# Mutating a nanobody against bacterial ApaG

Target, the bacterial protein ApaG: MHTTDSQPSARPDTPPDIEVIAVPTFLAQHSDVTQNRFVFAYSITLHNRGHEAARLLERHWIITHADGQTEVVRGPGVVGEQPLLEPGASYTYSSGAVIPTPVGTMHGDYLFVRANGERFTVPIPSFTLSIPRVLH

Starting nanobody, numbered sequentially along the chain: QVQLVESGGGLVQAGGSLRLSCAASGSSGIVIGMGWYRQAPGKQRELVAAINILGGTNYADSVKGRFTISRDNAKNTVYLQMNSLKPGDTAVYYCNLKLLNPRYTKEYWGQGTQVTVSS

Folding the sequences together gives this model.
């Protein structure tokens, strides 16, 4: 019984595991190339492959334009919600971005919290915002 | 100014149907999503159905197979066909509109329409 207070900082067999899938789409009908206005939708799917529920608290986006300028977007939740992802659950939302170049990238992270109050971040893998290729 | 006008609510017997509509006016932004939420007395507001700018739909588990969301893009109008209604569907139903501004989505809400399902 003398080993009961030897505690690890985290359990090795229960790390958080939230998959992030991003699918961007160029919105030609909302864009204006002559005014350097390029509008994209992006759909994000969050899938909890872990064994514990987690609630999304905040989003953090870094948006880089082809000219090298960056924009940072932070805020609570996504699309007005802070979804609770039970083990095995998926949550999908769509939002948009307007950039002044025909190509750019997005990446960032989400802040989550477990029922025990522990917070962790989930990286959003970089993805490209690009108009369809020009054939001529 | 953005305005959302819901219609189609009312009193209906269990097993019946209702069709809600929500017309958005005054918007000058890009509509990236529209949907329906509901709130019963003493409960939190919950998503019922949503349709995104790509036409993808999302439904609460409790309404799948009974409710259908659709959108008329030309009129910025969203519809909710509610079939096989149950007393548990009784709530105020709110239309929700998500518009893109240059850096974030803005949300707008309707005033709500009452749906009451009697046994």
């Amino acid at each position: 019984m003398h080993t009961t207070d030897s505690q690890p900082s985290a359990r090795p067999d229960t790390p958080p595991d939230i998959e992030v899938i991003a699918v961007p789409t160029f919105l030609a009908q909302h864009s204006d190339v002559t005014q350097n206005r390029f509008v994209f939708a992006y759909s994000i799917t969050l899938h909890n492959r872990g064994h514990e529920a987690a609630r999304l608290l905040e989003r953090h986006w870094i948006i880089t334009h082809a000219d090298g300028q960056t924009e940072v977007v932070r805020g609570p939740g996504v699309v007005g919600e802070q979804p609770l992802l039970e083990p095995g659950a998926s949550y999908t939302y769509s939002s948009g971005a307007v950039i002044p170049t025909p190509v750019g990238t997005m990446h960032g992270d989400y802040l989550f919290v477990r029922a025990n109050g522990e917070r962790f971040t989930v990286p959003i893998p970089s993805f490209t915002l690009s108009i369809p290729r020009v054939l001529h | 100014q953005v305005q959302l006008v819901e219609s189609g609510g009312g009193l209906v017997q269990a097993g019946g149907s209702l069709r809600l509509s929500c017309a958005a006016s005054g918007s000058s932004g890009i509509v990236i999503g529209m949907g329906w939420y509901r709130q019963a007395p003493g409960k939190q507001r919950e998503l019922v159905a949503a349709i995104n700018i790509l036409g993808g739909t999302n439904y609460a588990d409790s309404v799948k197979g009974r409710f259908t969301i659709s959108r008329d893009n030309a009129k910025n109008t969203v519809y909710l066909q509610m079939n096989s209604l149950k007393p548990g569907d009784t709530a105020v139903y709110y239309c929700n509109l998500k518009l893109l501004n240059p850096r974030y989505t803005k949300e707008y809400w309707g005033q709500g329409t009452q749906v009451t399902v009697s046994s």

Every effect described rests on a prediction of the interface, so structures and outcomes alike were computed rather than measured.

## Round 1: K98R

Predicted affinity after K98R stood about level with that of the template, the best design so far. Lysine and arginine at this CDR3 position both lay against the target's loop residue Val79, as their long, flexible stems allow. The binder's framework Tyr37 traded a hydrogen bond to ApaG's Glu81 for one to the Val79 backbone. The starting design remained the template.

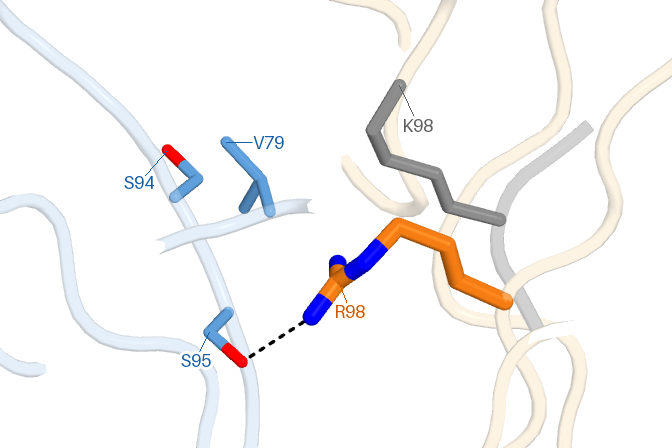
K98R near the target's Val79, Ser94 and Ser95, with the old side chain gray, the new one orange and target residues blue. The close-ups each come from a single predicted structure, whose polar contacts are dashed; the discussion ignores those that don't recur across predictions.

## Round 2: L54N

What L54N did to predicted binding was reduce it. The binder's Leu54, in CDR2, had rested on Thr25 in a target strand, whereas the asparagine variant could not be placed reliably. A polar amide may have been a poor substitute for that nonpolar contact, and leucine stayed.

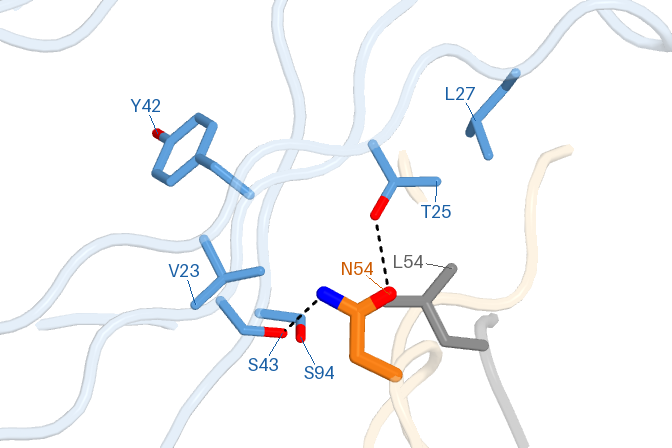
L54N with the target's Thr25, Leu27 and Ser43.

## Round 3: G33K

With G33K, predicted binding improved greatly. The CDR1 glycine had made no lasting contact, but lysine formed a salt bridge with Glu81 in a target loop, the likely source of the gain. The nanobody shifted, bringing its Thr105 onto ApaG's Val79. It gave up Ile32's packing on target Ser95 and the hydrogen bonds from Tyr37 and Asn52 to target Glu81 and Ser94. This variant became the template.

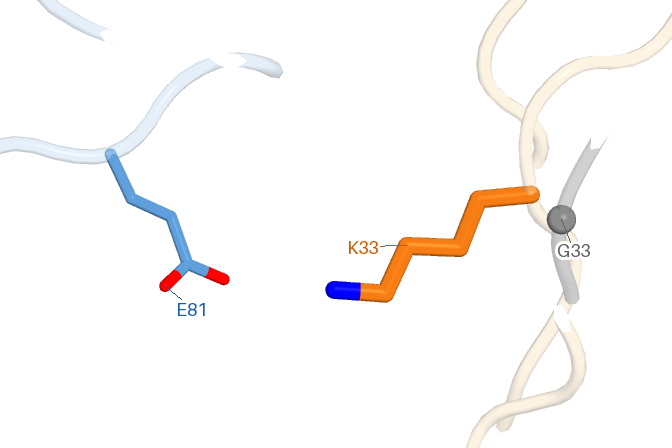
G33K with the target's Glu81.

## Round 4: Y104P

Variant Y104P behaved in the prediction as a weaker binder. The CDR3 tyrosine had only grazed the target's Arg59, and proline held no contact. The pose moved, creating some contacts but pulling the binder's Asn52, Leu54 and Thr105 off target Ser94, Thr25 and Val79, respectively. Proline restricts the backbone and may have reshaped the loop. It was not kept.

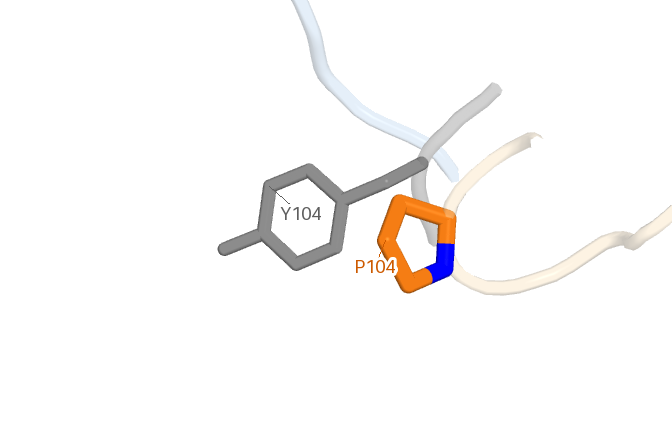
Y104P, with the old binder laid onto the new pose and no target residue close enough to draw.

## Round 5: I32L

Against the template, I32L was predicted to leave the nanobody a far poorer binder. The CDR1 isoleucine had brushed the target's Val79, Ser94 and Ser95, while leucine settled on Ser95. The binder's Ile30 gained target Val98, but its Asn52 lost Ser94. These modest changes did not readily explain so large a drop. The template was unchanged.

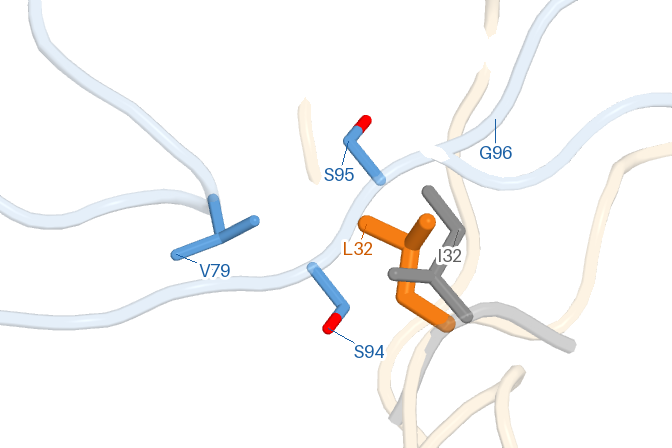
I32L with the target's Val79, Ser94, Ser95 and Gly96.

## Round 6: I32L+N52F

For I32L+N52F, predicted binding was up. The binder's Leu32 again lay on target Ser95. In CDR2, Asn52 had packed only on ApaG's Ser94, whereas phenylalanine covered Val79, Tyr93 and Ser94. As the pose shifted, the binder's Lys33 packed on Val79 and hydrogen-bonded to its backbone, and Tyr37 regained its bond to Glu81. Binder Leu54 and Thr105 left target Thr25 and Val79.

Since I32L alone had fared badly, N52F made the difference in this background, probably because a broad nonpolar ring could span the target's loop and strand. Whether leucine helped alongside it was untested. Both mutations entered the template.

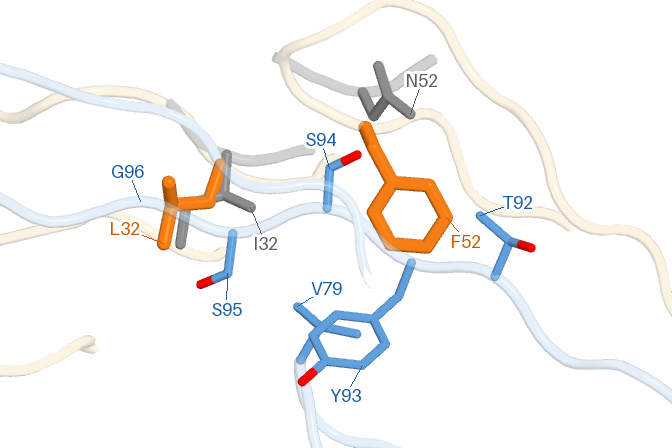
I32L+N52F with the target's Val79, Tyr93, Ser94 and Ser95.

## Round 7: F52L+R103N

Predicted affinity after F52L+R103N fell far below the template's. The binder's Phe52 had covered three target residues, while Arg103 in CDR3 had no regular partner. The variant yielded no trustworthy pose, so its contacts could not be read. Losing the ring was a plausible cause, but the two mutations were not separated, and neither was kept.

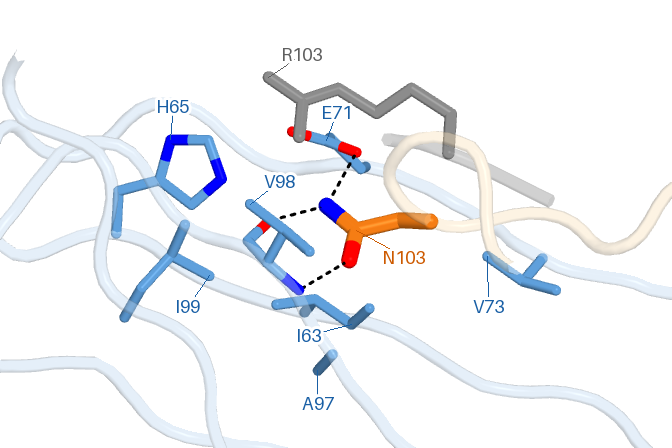
R103N with the target's His65, Glu71, Val73 and Val98.

## Round 8: F52D+P102G

F52D+P102G reduced predicted binding. Aspartate merely skimmed target Ser94, abandoning Val79 and Tyr93, and glycine lost the CDR3 proline's light touch on target Val98. The binder's Lys33 came away from Val79, and Tyr37 lost its hydrogen bond to Glu81. New packing by binder Arg103 and Tyr104 on ApaG's Val73 apparently did not compensate. The template stood.

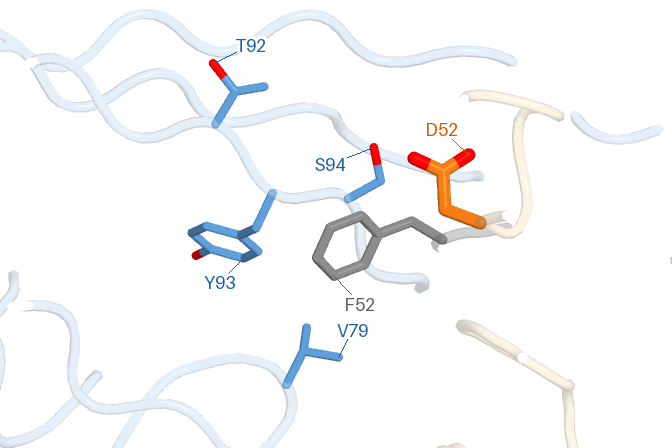
F52D with the target's Val79, Thr92, Tyr93 and Ser94.

## Round 9: I30T

With I30T, predicted binding persisted essentially unchanged. The CDR1 isoleucine had leaned on the target's helical His30 and strand residue Val39. Threonine lost Val39 but kept His30 and added a hydrogen bond to it. That bond may have offset the lost packing, which included binder Lys33 on target Val79 and Leu54 on Ser94. Isoleucine was retained.

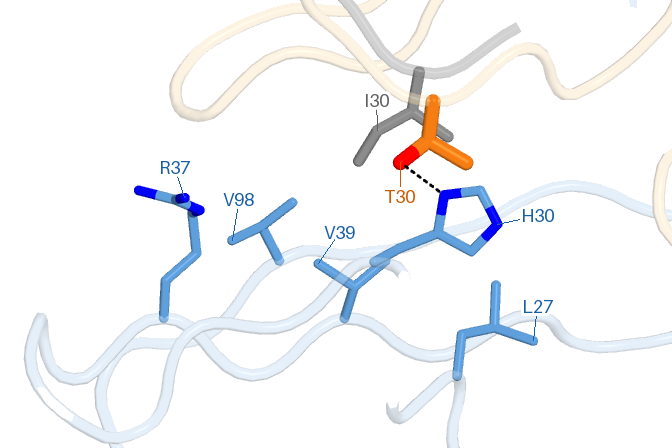
I30T with the target's Leu27, His30 and Val39.

## Round 10: F52H+T105Q

Variant F52H+T105Q was modelled as a severely compromised binder. Histidine kept the phenylalanine's contacts with target Tyr93 and Ser94 but lost Val79. In CDR3, glutamine packed on target Arg59, which threonine had only grazed. A smaller, more polar ring may have suited Val79 poorly, although the glutamine could also have contributed. Both were discarded.

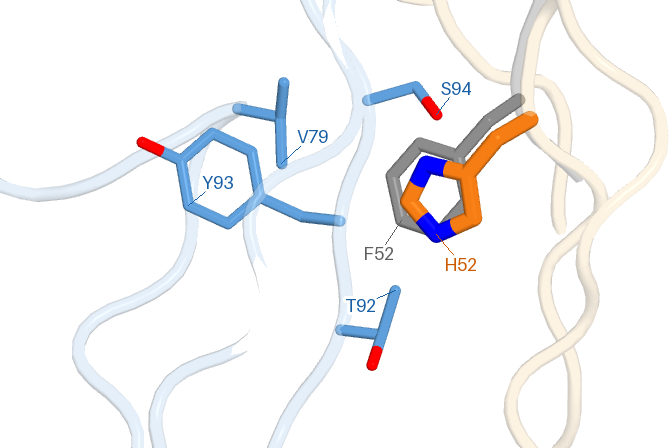
F52H with the target's Val79, Tyr93 and Ser94.

## Round 11: L32Y+I53L

L32Y+I53L was predicted to leave the nanobody a much poorer binder. Its Leu32 had rested on target Ser95, and its CDR2 Ile53 on Leu27 in a target loop. No dependable pose emerged for the variant. Added bulk at 32 or altered branching at 53 could have disturbed the fit, and the template kept both its residues.

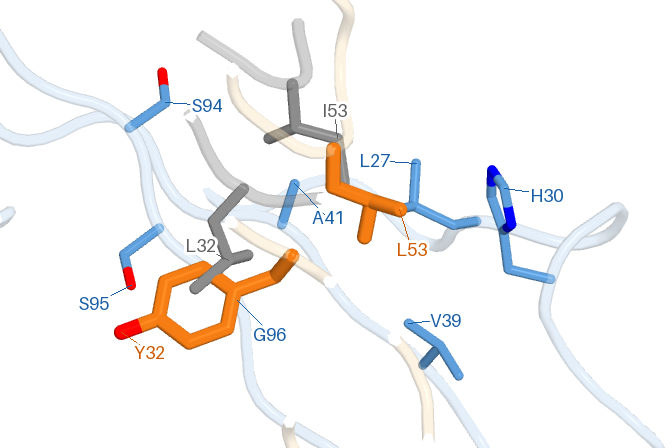
L32Y+I53L with the target's Leu27, Val39, Ala41 and Ser95.

## Round 12: L32F

For L32F, predicted binding was down. Phenylalanine lay on target Ser95 as leucine had, but the binder's Ile53 lost ApaG's Leu27 and its Leu54 lost Ser94. The larger side chain seemed to preserve its own contact at the expense of CDR2. Leucine stayed.

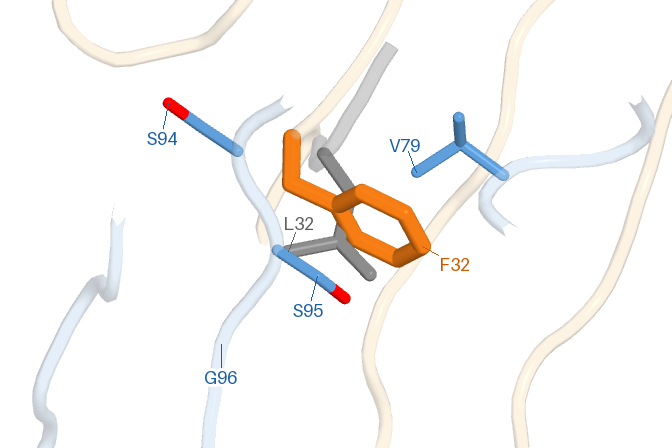
L32F with the target's Val79, Ser94, Ser95 and Gly96.

## Round 13: F52D

Predicted affinity after F52D alone stood far below the template's. Aspartate again only skimmed target Ser94 and left Val79 and Tyr93. The binder's Lys33 lost its bond to the Val79 backbone, and Tyr37 lost both its bond and its packing with Glu81. This isolated position 52: a short, charged side chain apparently could neither cover the patch nor support the surrounding contacts. Phenylalanine remained.

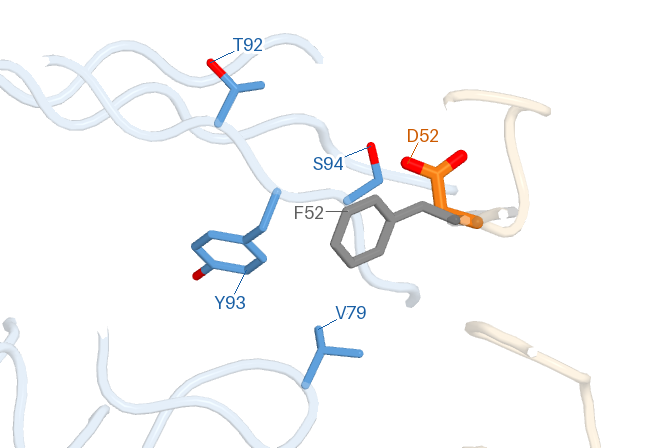
F52D with the target's Val79, Tyr93 and Ser94.

## Round 14: R103S

R103S did essentially nothing to predicted binding, and was not adopted. Neither arginine nor serine at this CDR3 position held a contact with the target. That tolerance pointed toward F52L as the main problem in round 7, though asparagine at 103 was never tested alone.

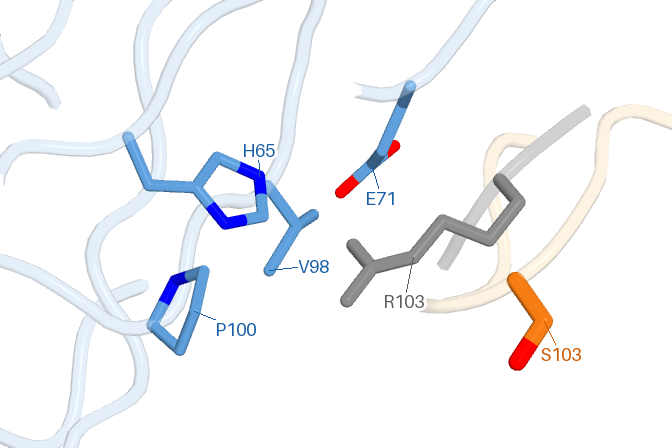
R103S with the target's His65, Glu71, Val98 and Pro100.

## Round 15: T105V

With T105V, predicted binding deteriorated. The binder's threonine had lightly touched target Arg59, and valine made no stable contact. The two are similar in shape, so the missing hydroxyl may have mattered, but the contacts offered little explanation. Threonine was kept.

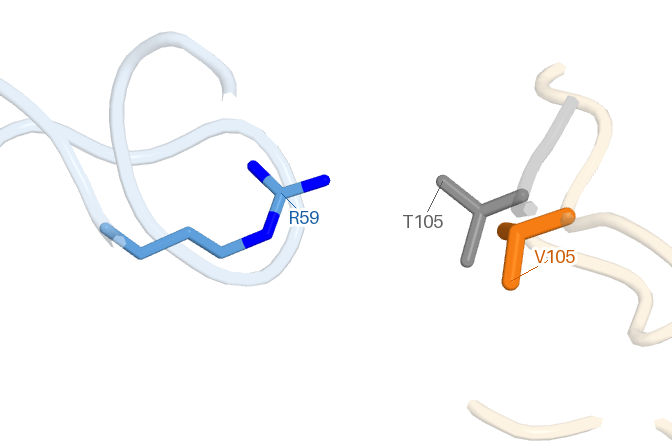
T105V with the target's Arg59.

## Round 16: K98R

Variant K98R behaved this time as an improved binder in the prediction. Arginine packed on target Val79, as lysine had, and came close to target Arg59. Like charges ordinarily repel, so this proximity did not account for the gain, although the flat ends of arginines can sometimes stack. The mutation had been neutral in round 1, suggesting that its value depended on the changes made since. It joined the template.

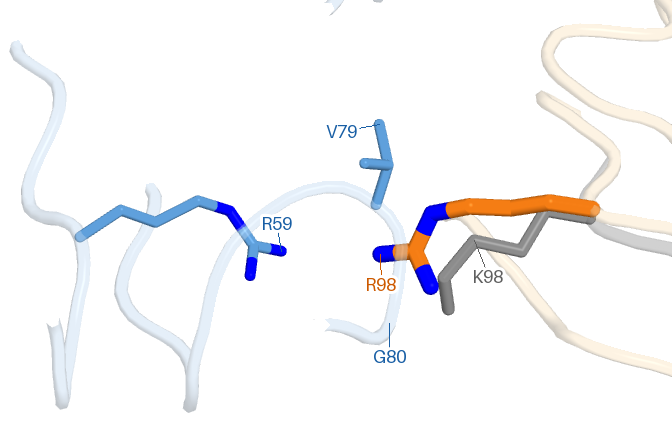
K98R with the target's Arg59, Val79 and Gly80.

## Round 17: R98K+P102N

R98K+P102N was predicted to leave the nanobody a poorer binder. Lysine stayed on target Val79 but no longer approached Arg59, and asparagine brushed target Arg37 and Val98 just as proline had. The decline was consistent with undoing round 16, so no separate effect could be assigned to P102N. The template was retained.

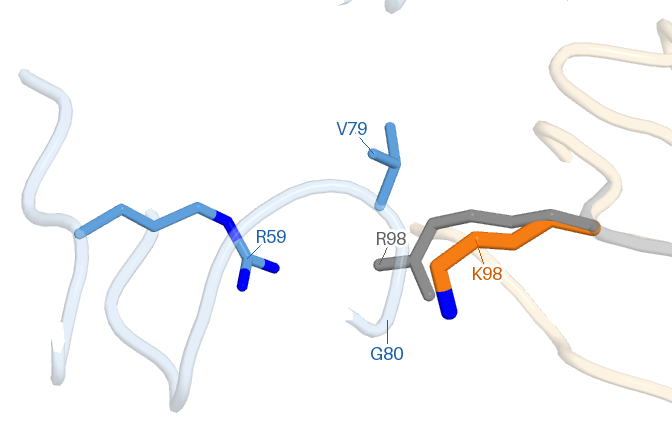
R98K with the target's Arg59, Val79 and Gly80.

## Round 18: L32Y+P102L

For L32Y+P102L, predicted binding was sharply down. Tyrosine added target Val79 to the Ser95 contact, leucine at 102 packed on target Ala97, and the binder's Arg103 formed a salt bridge with ApaG's Glu71. However, binder Ile53 left target Leu27, and Arg98 moved away from Arg59. The loss of Leu27 echoed L32F and suggested crowding by a ring at 32, although P102L may have shared the blame. Neither was kept.

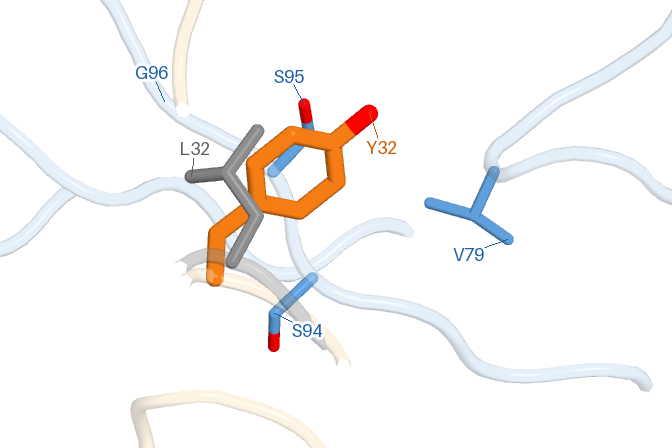
L32Y with the target's Val79, Ser94, Ser95 and Gly96.

## The final design

The best design was the template from round 16, carrying I32L+G33K+N52F+K98R. It had a confidently modelled interface and was predicted to bind far better than the start.

Final nanobody: QVQLVESGGGLVQAGGSLRLSCAASGSSGIVLKMGWYRQAPGKQRELVAAIFILGGTNYADSVKGRFTISRDNAKNTVYLQMNSLKPGDTAVYYCNLRLLNPRYTKEYWGQGTQVTVSS

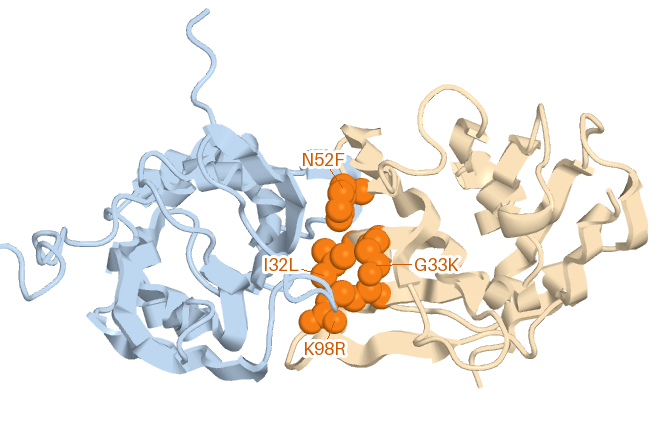
The whole final complex, with the target pale blue, the binder pale orange and side chains that differ from the start as orange spheres.

## What ApaG wants from a binder

The predictions favored a binder that gripped the target's Val79–Glu81 loop and the neighboring Tyr93–Val98 strand. At binder position 52 they favored phenylalanine, spanning target Val79, Tyr93 and Ser94. At 33 they favored lysine, which first paired with Glu81 and in the final model bonded to the Val79 backbone. Arginine at 98, also on Val79, was preferred once the other mutations were present.

Around this core, the binder's Tyr37 and Leu47 met target Glu81, and Asn58 bonded to the backbone of target Thr92. Aliphatic side chains supplied the remaining packing: binder Leu32 on target Ser95, Ile53 on Leu27, Leu54 on Ala41, and Leu100 on Gly96, Ala97 and Val98. Binder position 30, beside the target's His30, accepted isoleucine or threonine, and 103 accepted arginine or serine.

The predictions disfavored aspartate at binder position 52, and leucine or histidine there also fared badly in double mutants. They also argued against aromatic rings at 32, leucine at 32 while 52 was still asparagine, asparagine at 54, proline at 104 and valine at 105. New contacts at the edge generally did not rescue variants that had loosened the existing ones.